# Mutating a minibinder against a universal stress protein

The target is a nucleotide-binding universal stress protein of the UspA family from Alicyclobacillus.

Target sequence: MKKIVLATDGSPSAHKAADMVNHLCSAWPDTEVVAVYVSPELPYPYAMSLEDYRREENLYALDVRQDLMQHLTPAVRPSVTFRHMFGDPCRCICEVAEEETADVVVMGSNGKGVLDRLLMGSVSRGVVDRSKVPVLVVRAS

Starting binder sequence: MEKVEEIAGLKVKLRKEGDVYYVGIEDINPEKSKMPIPGLLIRAYSLEDAEALKNMVVEEFKKAN

Predicted structure:
Amino acid sequence: MKKIVLATDGSPSAHKAADMVNHLCSAWPDTEVVAVYVSPELPYPYAMSLEDYRREENLYALDVRQDLMQHLTPAVRPSVTFRHMFGDPCRCICEVAEEETADVVVMGSNGKGVLDRLLMGSVSRGVVDRSKVPVLVVRAS
Amino acid sequence: MEKVEEIAGLKVKLRKEGDVYYVGIEDINPEKSKMPIPGLLIRAYSLEDAEALKNMVVEEFKKAN
Repeated sequence: MKKIVLATDGSPSAHKAADMVNHLCSAWPDTEVVAVYVSPELPYPYAMSLEDYRREENLYALDVRQDLMQHLTPAVRPSVTFRHMFGDPCRCICEVAEEETADVVVMGSNGKGVLDRLLMGSVSRGVVDRSKVPVLVVRAS
Repeated sequence: MEKVEEIAGLKVKLRKEGDVYYVGIEDINPEKSKMPIPGLLIRAYSLEDAEALKNMVVEEFKKAN
């Protein structure tokens, strides 16, 4: 285990995924973590300019990063790189995992279960169906 | 084929669909675990990768409990 991609959006399910990363890095202390937050291209309010949307999302990404760092242990924090991207979340997460040569993608599920991928949230299901890298989906509840 | 087993207080369900392996892991009795784990789903293109991640989770659970 050398590199983990952690998909996060600051949600309670993302916190459970961060907790799992803490466990993985405890078992594998030299593991690097690339945390990914993806701002969707659409939908955003029609009346909002693209520049205003990007500015707001850039500010929010700082909040997501801060929130994630609070959930990660001090031992893990130095090994974390945070990436903010715009695009389709499923595509972006899978692309980062390939670019980083990750050993695993870790993410939360906003759906009701993880043993049945049809009950997962759309982003986690899309990553599970598409990723060429092993995926670990963590149940929020 | 689907395989279900219980290891160290975890329910582990291995399933193959085409060329993809799925491993579901759940804490059987989280109320009794010192550090319970949430439900997990592993998806991998090889049995070797699926088993390696599963074994790591099982071993960390044993250490914590």

All structures and binding effects here are computed predictions, not experimental measurements.

## 1. A52E

Is the effect of A52E on affinity positive, negative, or null?

Prediction: Negative. A52, in the binder's helix, has no stable target contact, and the variant cannot be placed reliably on the target. A longer, charged side chain may fit poorly here, but the contacts offer no explanation. The starting design remains the current lead.

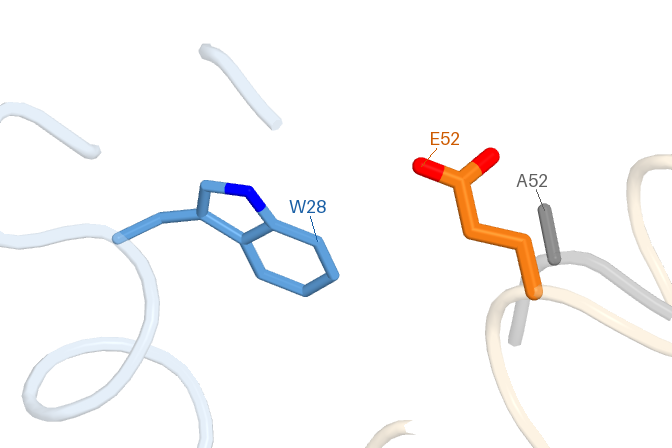
A52E is shown near target W28, with the old side chain gray, the new one orange and target residues blue. Here and below, any dashes link polar atoms that lie close in one sampled model; the discussion ignores those that don't recur across predictions.

## 2. Y22L/A44F/L53F

Is binding increased, decreased, or unchanged by Y22L/A44F/L53F?

Prediction: Greatly decreased. Binder strand residue Y22 grazes target R117 and V128, strand residue A44 rests on target P134, and helix residue L53 meets target V104. The variant yields no trustworthy complex and is dropped. The phenylalanines may crowd the interface, though no mutation is tested separately.

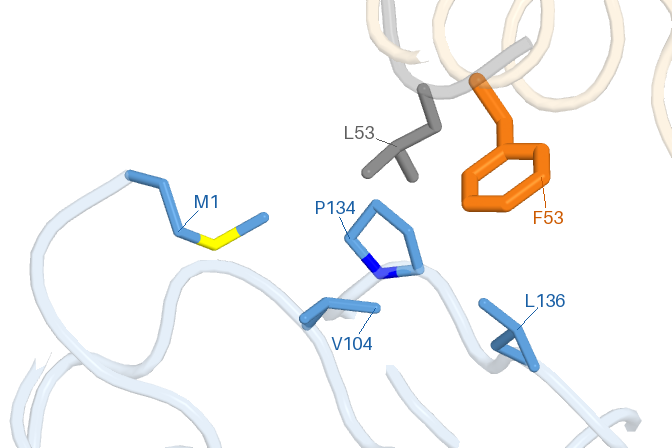
L53F is shown with target M1, V104, P134 and L136.

## 3. L40M

Does the L40M variant enhance binding to the target?

Prediction: Yes, it enhances binding greatly. On the binder's fourth strand, which pairs with the target's backbone, leucine and methionine both contact target M20, L136 and V138. The flexible, unbranched methionine may fit this hydrophobic patch better. Nearby, binder M35 gains target M20, and binder P38 shifts from target V138 to S141. This variant becomes the current lead.

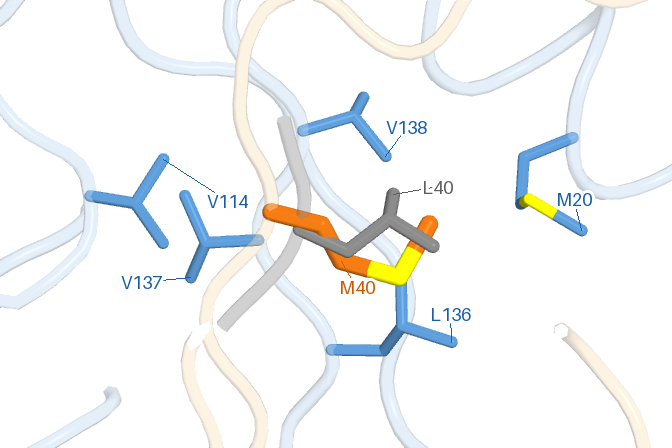
L40M is shown with target M20, V114, L136, V137 and V138.

## 4. P36S

Does P36S make this binder stickier to the target?

Prediction: No, much less sticky. Neither residue at this loop position holds a target contact, but binder M35 loses target M20 and H23, and binder P38 returns from target S141 to V138. Proline's rigidity may help position M35. The current lead stands.

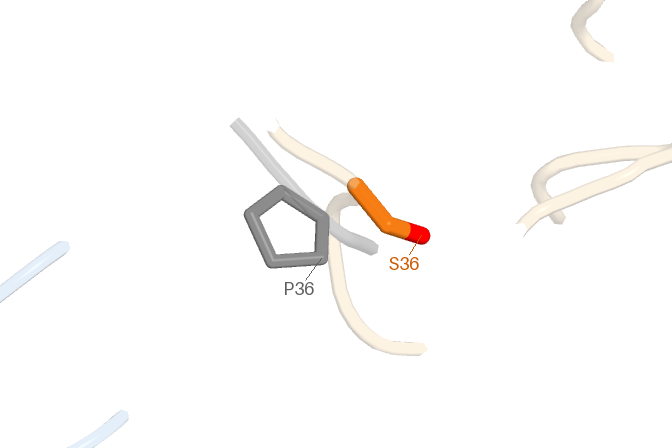
P36S is shown with no target residue close enough to draw.

## 5. M40V/Y45R

Is the effect of M40V/Y45R on affinity positive, negative, or null?

Prediction: Strongly negative. Binder V40 keeps target L136 but loses M20 and V138, probably because it is too short. Binder loop residue 45 trades packing against target K132 for hydrogen bonds to the backbone of target D129 and S131. Binder E26 gains a salt bridge to target R139, while binder M35 disengages. The new polar contacts apparently cannot replace the lost packing, and neither mutation is kept.

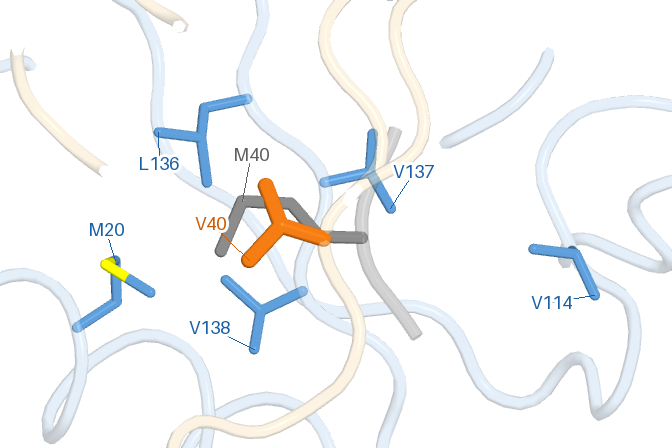
M40V is shown with target M20, V114, L136, V137 and V138.

## 6. E17D/L53V/E60D

Is binding increased, decreased, or unchanged by E17D/L53V/E60D?

Prediction: Sharply decreased. Each side chain shortens. Binder strand residue 17 loses its salt bridge to target R117. In the binder's helix, V53 keeps target V104 but loses P134, while D60 loses target A27 and gains a hydrogen bond to target H23. Binder M35 also lets go. Reach seems to matter, though the effects cannot be separated, and the variant is discarded.

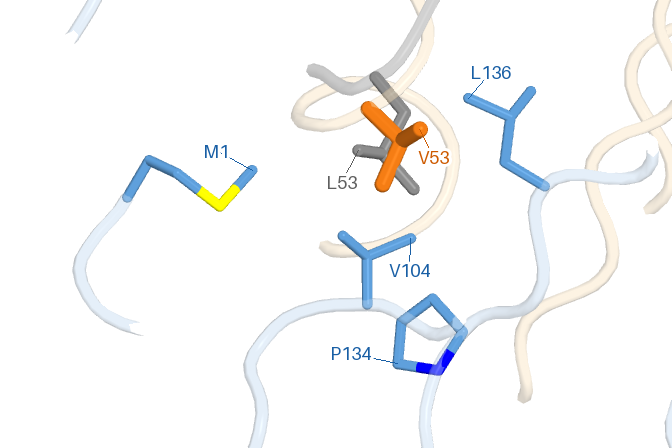
L53V is shown with target M1, V104, P134 and L136.

## 7. I25W/R43W

Does the I25W/R43W variant enhance binding?

Prediction: No, it reduces binding severely. Binder strand residue I25 has no lasting target contact. R43, on the fourth strand, packs against target V128, hydrogen-bonds to the backbone of target V128 and S131, and pairs with target V135. Tryptophan is a poor mimic of arginine's polar tip, and either ring could cause crowding, but no dependable complex emerges to show this. The current lead stays.

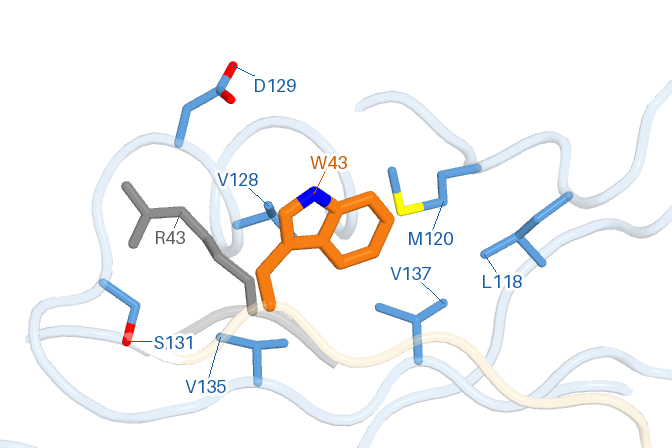
R43W is shown with target residues including V128, D129, S131 and V135.

## 8. A50V

Does A50V make this binder stickier?

Prediction: No, far less sticky. Neither side chain at this helix position engages the target. Binder M35 loses target M20 and H23, binder P38 moves from target S141 to V138 and R139, and binder E26 gains target L115. The effect is presumably indirect, and the variant is set aside.

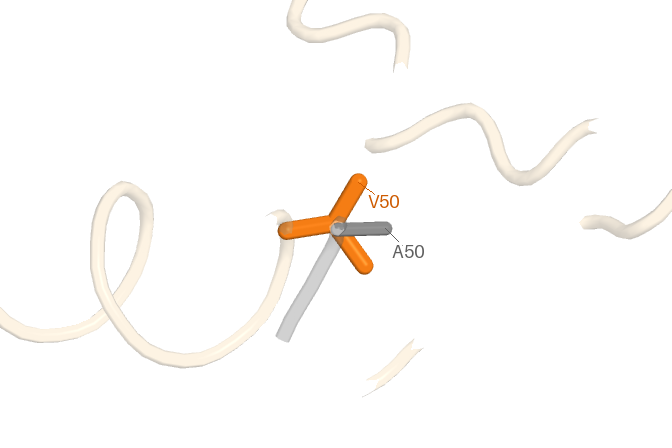
A50V is shown with no target residue near enough to draw.

## 9. E26K/M40V/R43Q

Is the effect of E26K/M40V/R43Q on affinity positive, negative, or null?

Prediction: Strongly negative. The charge reverses at binder strand residue 26, which has no stable contact in the current lead. Shortening binder M40 may weaken hydrophobic packing, and shortening R43 may cost its hydrogen bonds to target V128 and S131. With no reliable binding geometry, these remain inferences. Nothing carries forward.

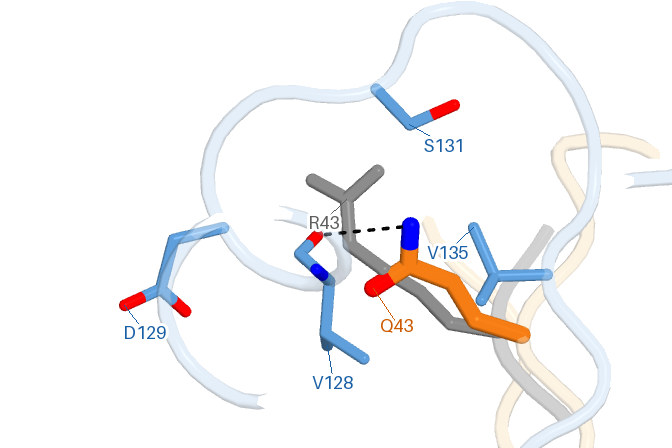
R43Q is shown with target V128, D129, S131 and V135.

## 10. V23E/R43M

Is binding increased, decreased, or unchanged by V23E/R43M?

Prediction: Decreased. Binder M43 packs against target V128 and V135 and preserves the strand pairing, but its side chain cannot donate arginine's hydrogen bonds. Binder Y45 gains a hydrogen bond to target S131, perhaps compensating in part, while binder D49 loses target P134. Binder strand position 23 stays off the interface, though a charge there could disturb the fold. The current lead is unchanged.

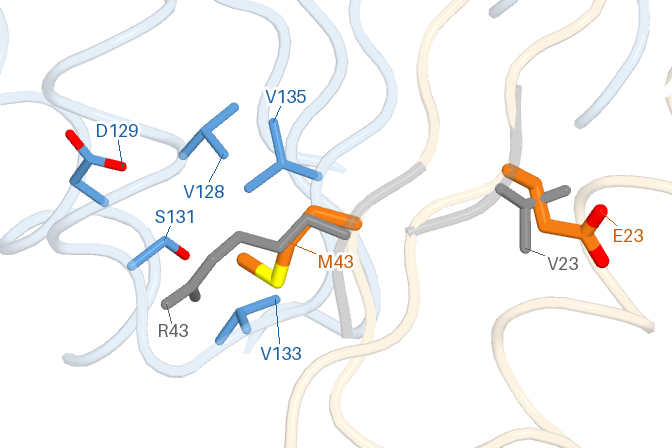
R43M and V23E are shown with target V128, D129, S131, V133 and V135.

## 11. M1N/M35W/P36S

Does the M1N/M35W/P36S variant enhance binding?

Prediction: Yes, it enhances binding. Binder loop residue W35 contacts target M20 and H23, as methionine does, and binder S36 brushes target K16. The binder's first residue remains uninvolved. Binder E26 gains target L115, and binder V57 gains target M20. The broad tryptophan ring may anchor the loop without proline's help, which would explain why P36S is tolerated here, but M35W is not tested alone. All three mutations enter the current lead.

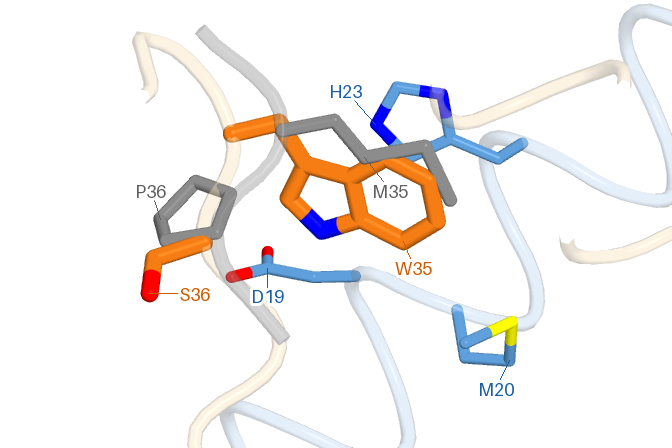
M35W and P36S are shown with target D19, M20 and H23.

## 12. M40Y/A44T

Does M40Y/A44T make this binder stickier?

Prediction: No, much less sticky. On the fourth strand, binder Y40 keeps target M20 and L136 and adds V138, while binder T44 still meets target P134. Other packing appears, but binder E26 and V57 lose their new contacts. The contacts do not readily explain so large a drop, although bulkier side chains may strain the fit. Neither mutation is retained.

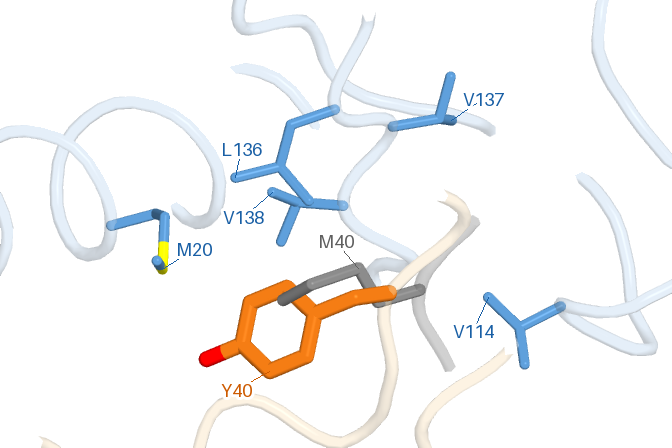
M40Y is shown with target M20, V114, L136, V137 and V138.

## 13. L14Y/P38A

Is the effect of L14Y/P38A on affinity positive, negative, or null?

Prediction: Strongly negative. Binder strand position 14 has no persistent target contact either way. Binder loop residue A38 keeps target S141 and adds a backbone hydrogen bond to target R139, so the contacts leave the loss unexplained. A looser loop or disturbed fold is possible. The current lead holds.

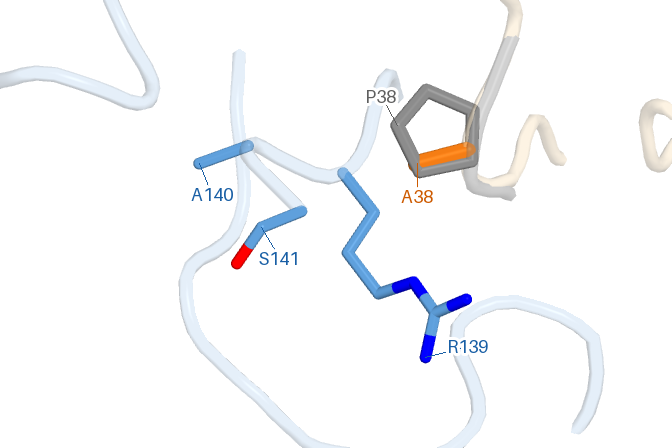
P38A is shown with target R139, A140 and S141.

## 14. P38A/L41F

Is binding increased, decreased, or unchanged by P38A/L41F?

Prediction: Greatly decreased. Binder A38 still touches target S141. Binder strand residue F41 retains target V114, M120 and the backbone pairing with V137, and adds target V128. No lost contact explains the result. Sharing P38A with the previous variant suggests that the proline matters, without clearing L41F. Both are dropped.

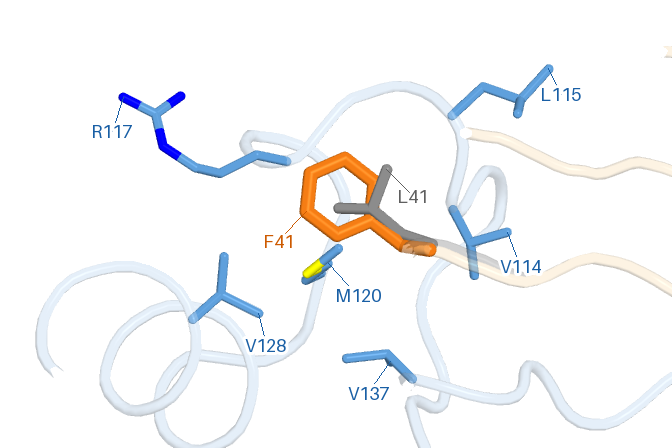
L41F is shown with target residues including V114, M120, V128 and V137.

## 15. G39M/E60D

Does the G39M/E60D variant enhance binding?

Prediction: No, it reduces binding severely. Binder G39, on the fourth strand, pairs with the backbone of target R139, and helix residue E60 lies against target H23 and A27. The variant has no convincing placement and is rejected. Position 39 may lack room for a side chain, but E60D, also present in variant 6, could contribute.

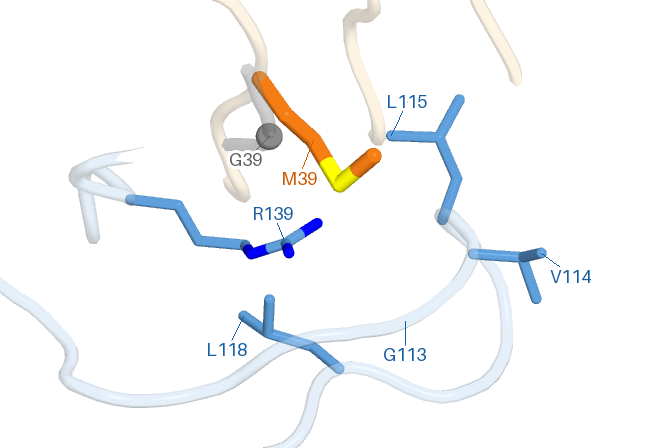
G39M is shown with target G113, V114, L115, L118 and R139.

## 16. G24F/A50V

Does G24F/A50V make this binder stickier?

Prediction: Yes, stickier. On the binder's third strand, G24 only skims target L115, whereas F24 packs against both L115 and D116. Binder V50 stays off the interface. Packing shifts elsewhere: binder I42 gains target L136, binder L41 trades target V114 for V128, and the helix loses target V104 and M1. Since A50V alone harms an earlier lead, the new ring is a plausible source of the gain, though it is not isolated. Both mutations are kept.

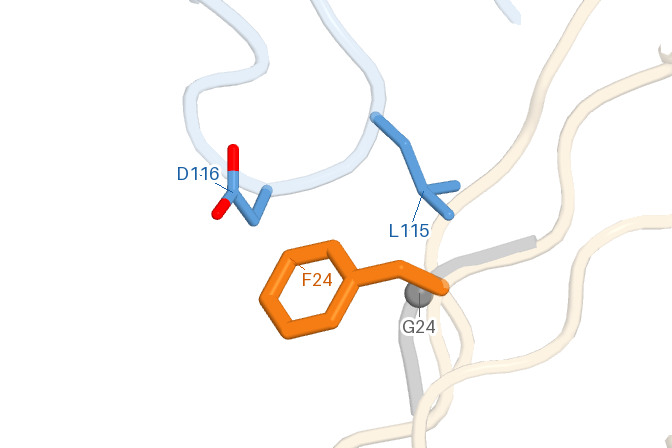
G24F is shown with target L115 and D116.

## What the predictions favor

The best design is variant 16, which carries M1N/G24F/M35W/P36S/L40M/A50V and is predicted to bind far better than the start.

Final binder sequence: NEKVEEIAGLKVKLRKEGDVYYVFIEDINPEKSKWSIPGMLIRAYSLEDVEALKNMVVEEFKKAN

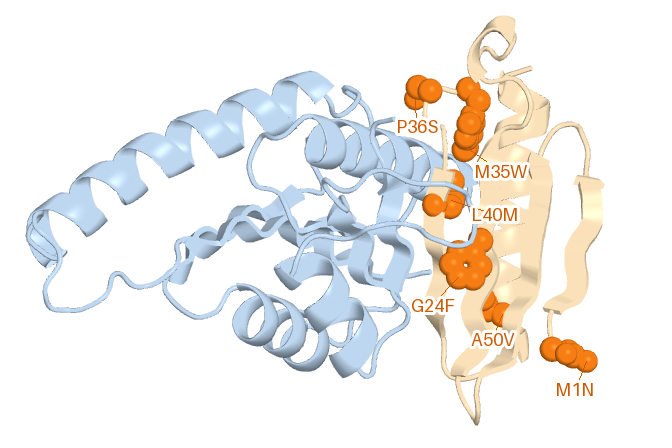
The final complex shows the target in pale blue, the binder in pale orange and the side chains that differ from the start as orange spheres.

The predictions favor a binder strand whose G39, L41 and R43 pair with the backbone of target R139, V137 and V135. The clearest side-chain preference is flexible, hydrophobic methionine at binder position 40, against target M20, L136 and V138. Combined mutations also suggest keeping glycine at 39, a long hydrogen-bond donor at 43 and a small residue at 44.

Around that strand, the favored binder places aromatic F24 on target L115 and D116, and aromatic W35 on target M20 and H23, while keeping rigid P38 in the loop. Its helix sets hydrophobic M56 against target L24, A27 and W28, and the long, polar E60 against target H23. Binder K13 and E26 form salt bridges with target D116 and R139, respectively.

The predictions disfavor variants that put valine or tyrosine at binder position 40, replace P38 or R43, enlarge G39 or A44, or shorten E60, although all these changes come with other mutations. P36S and A50V are each disfavored alone yet present in the best design, so each mutation is best judged alongside its companions.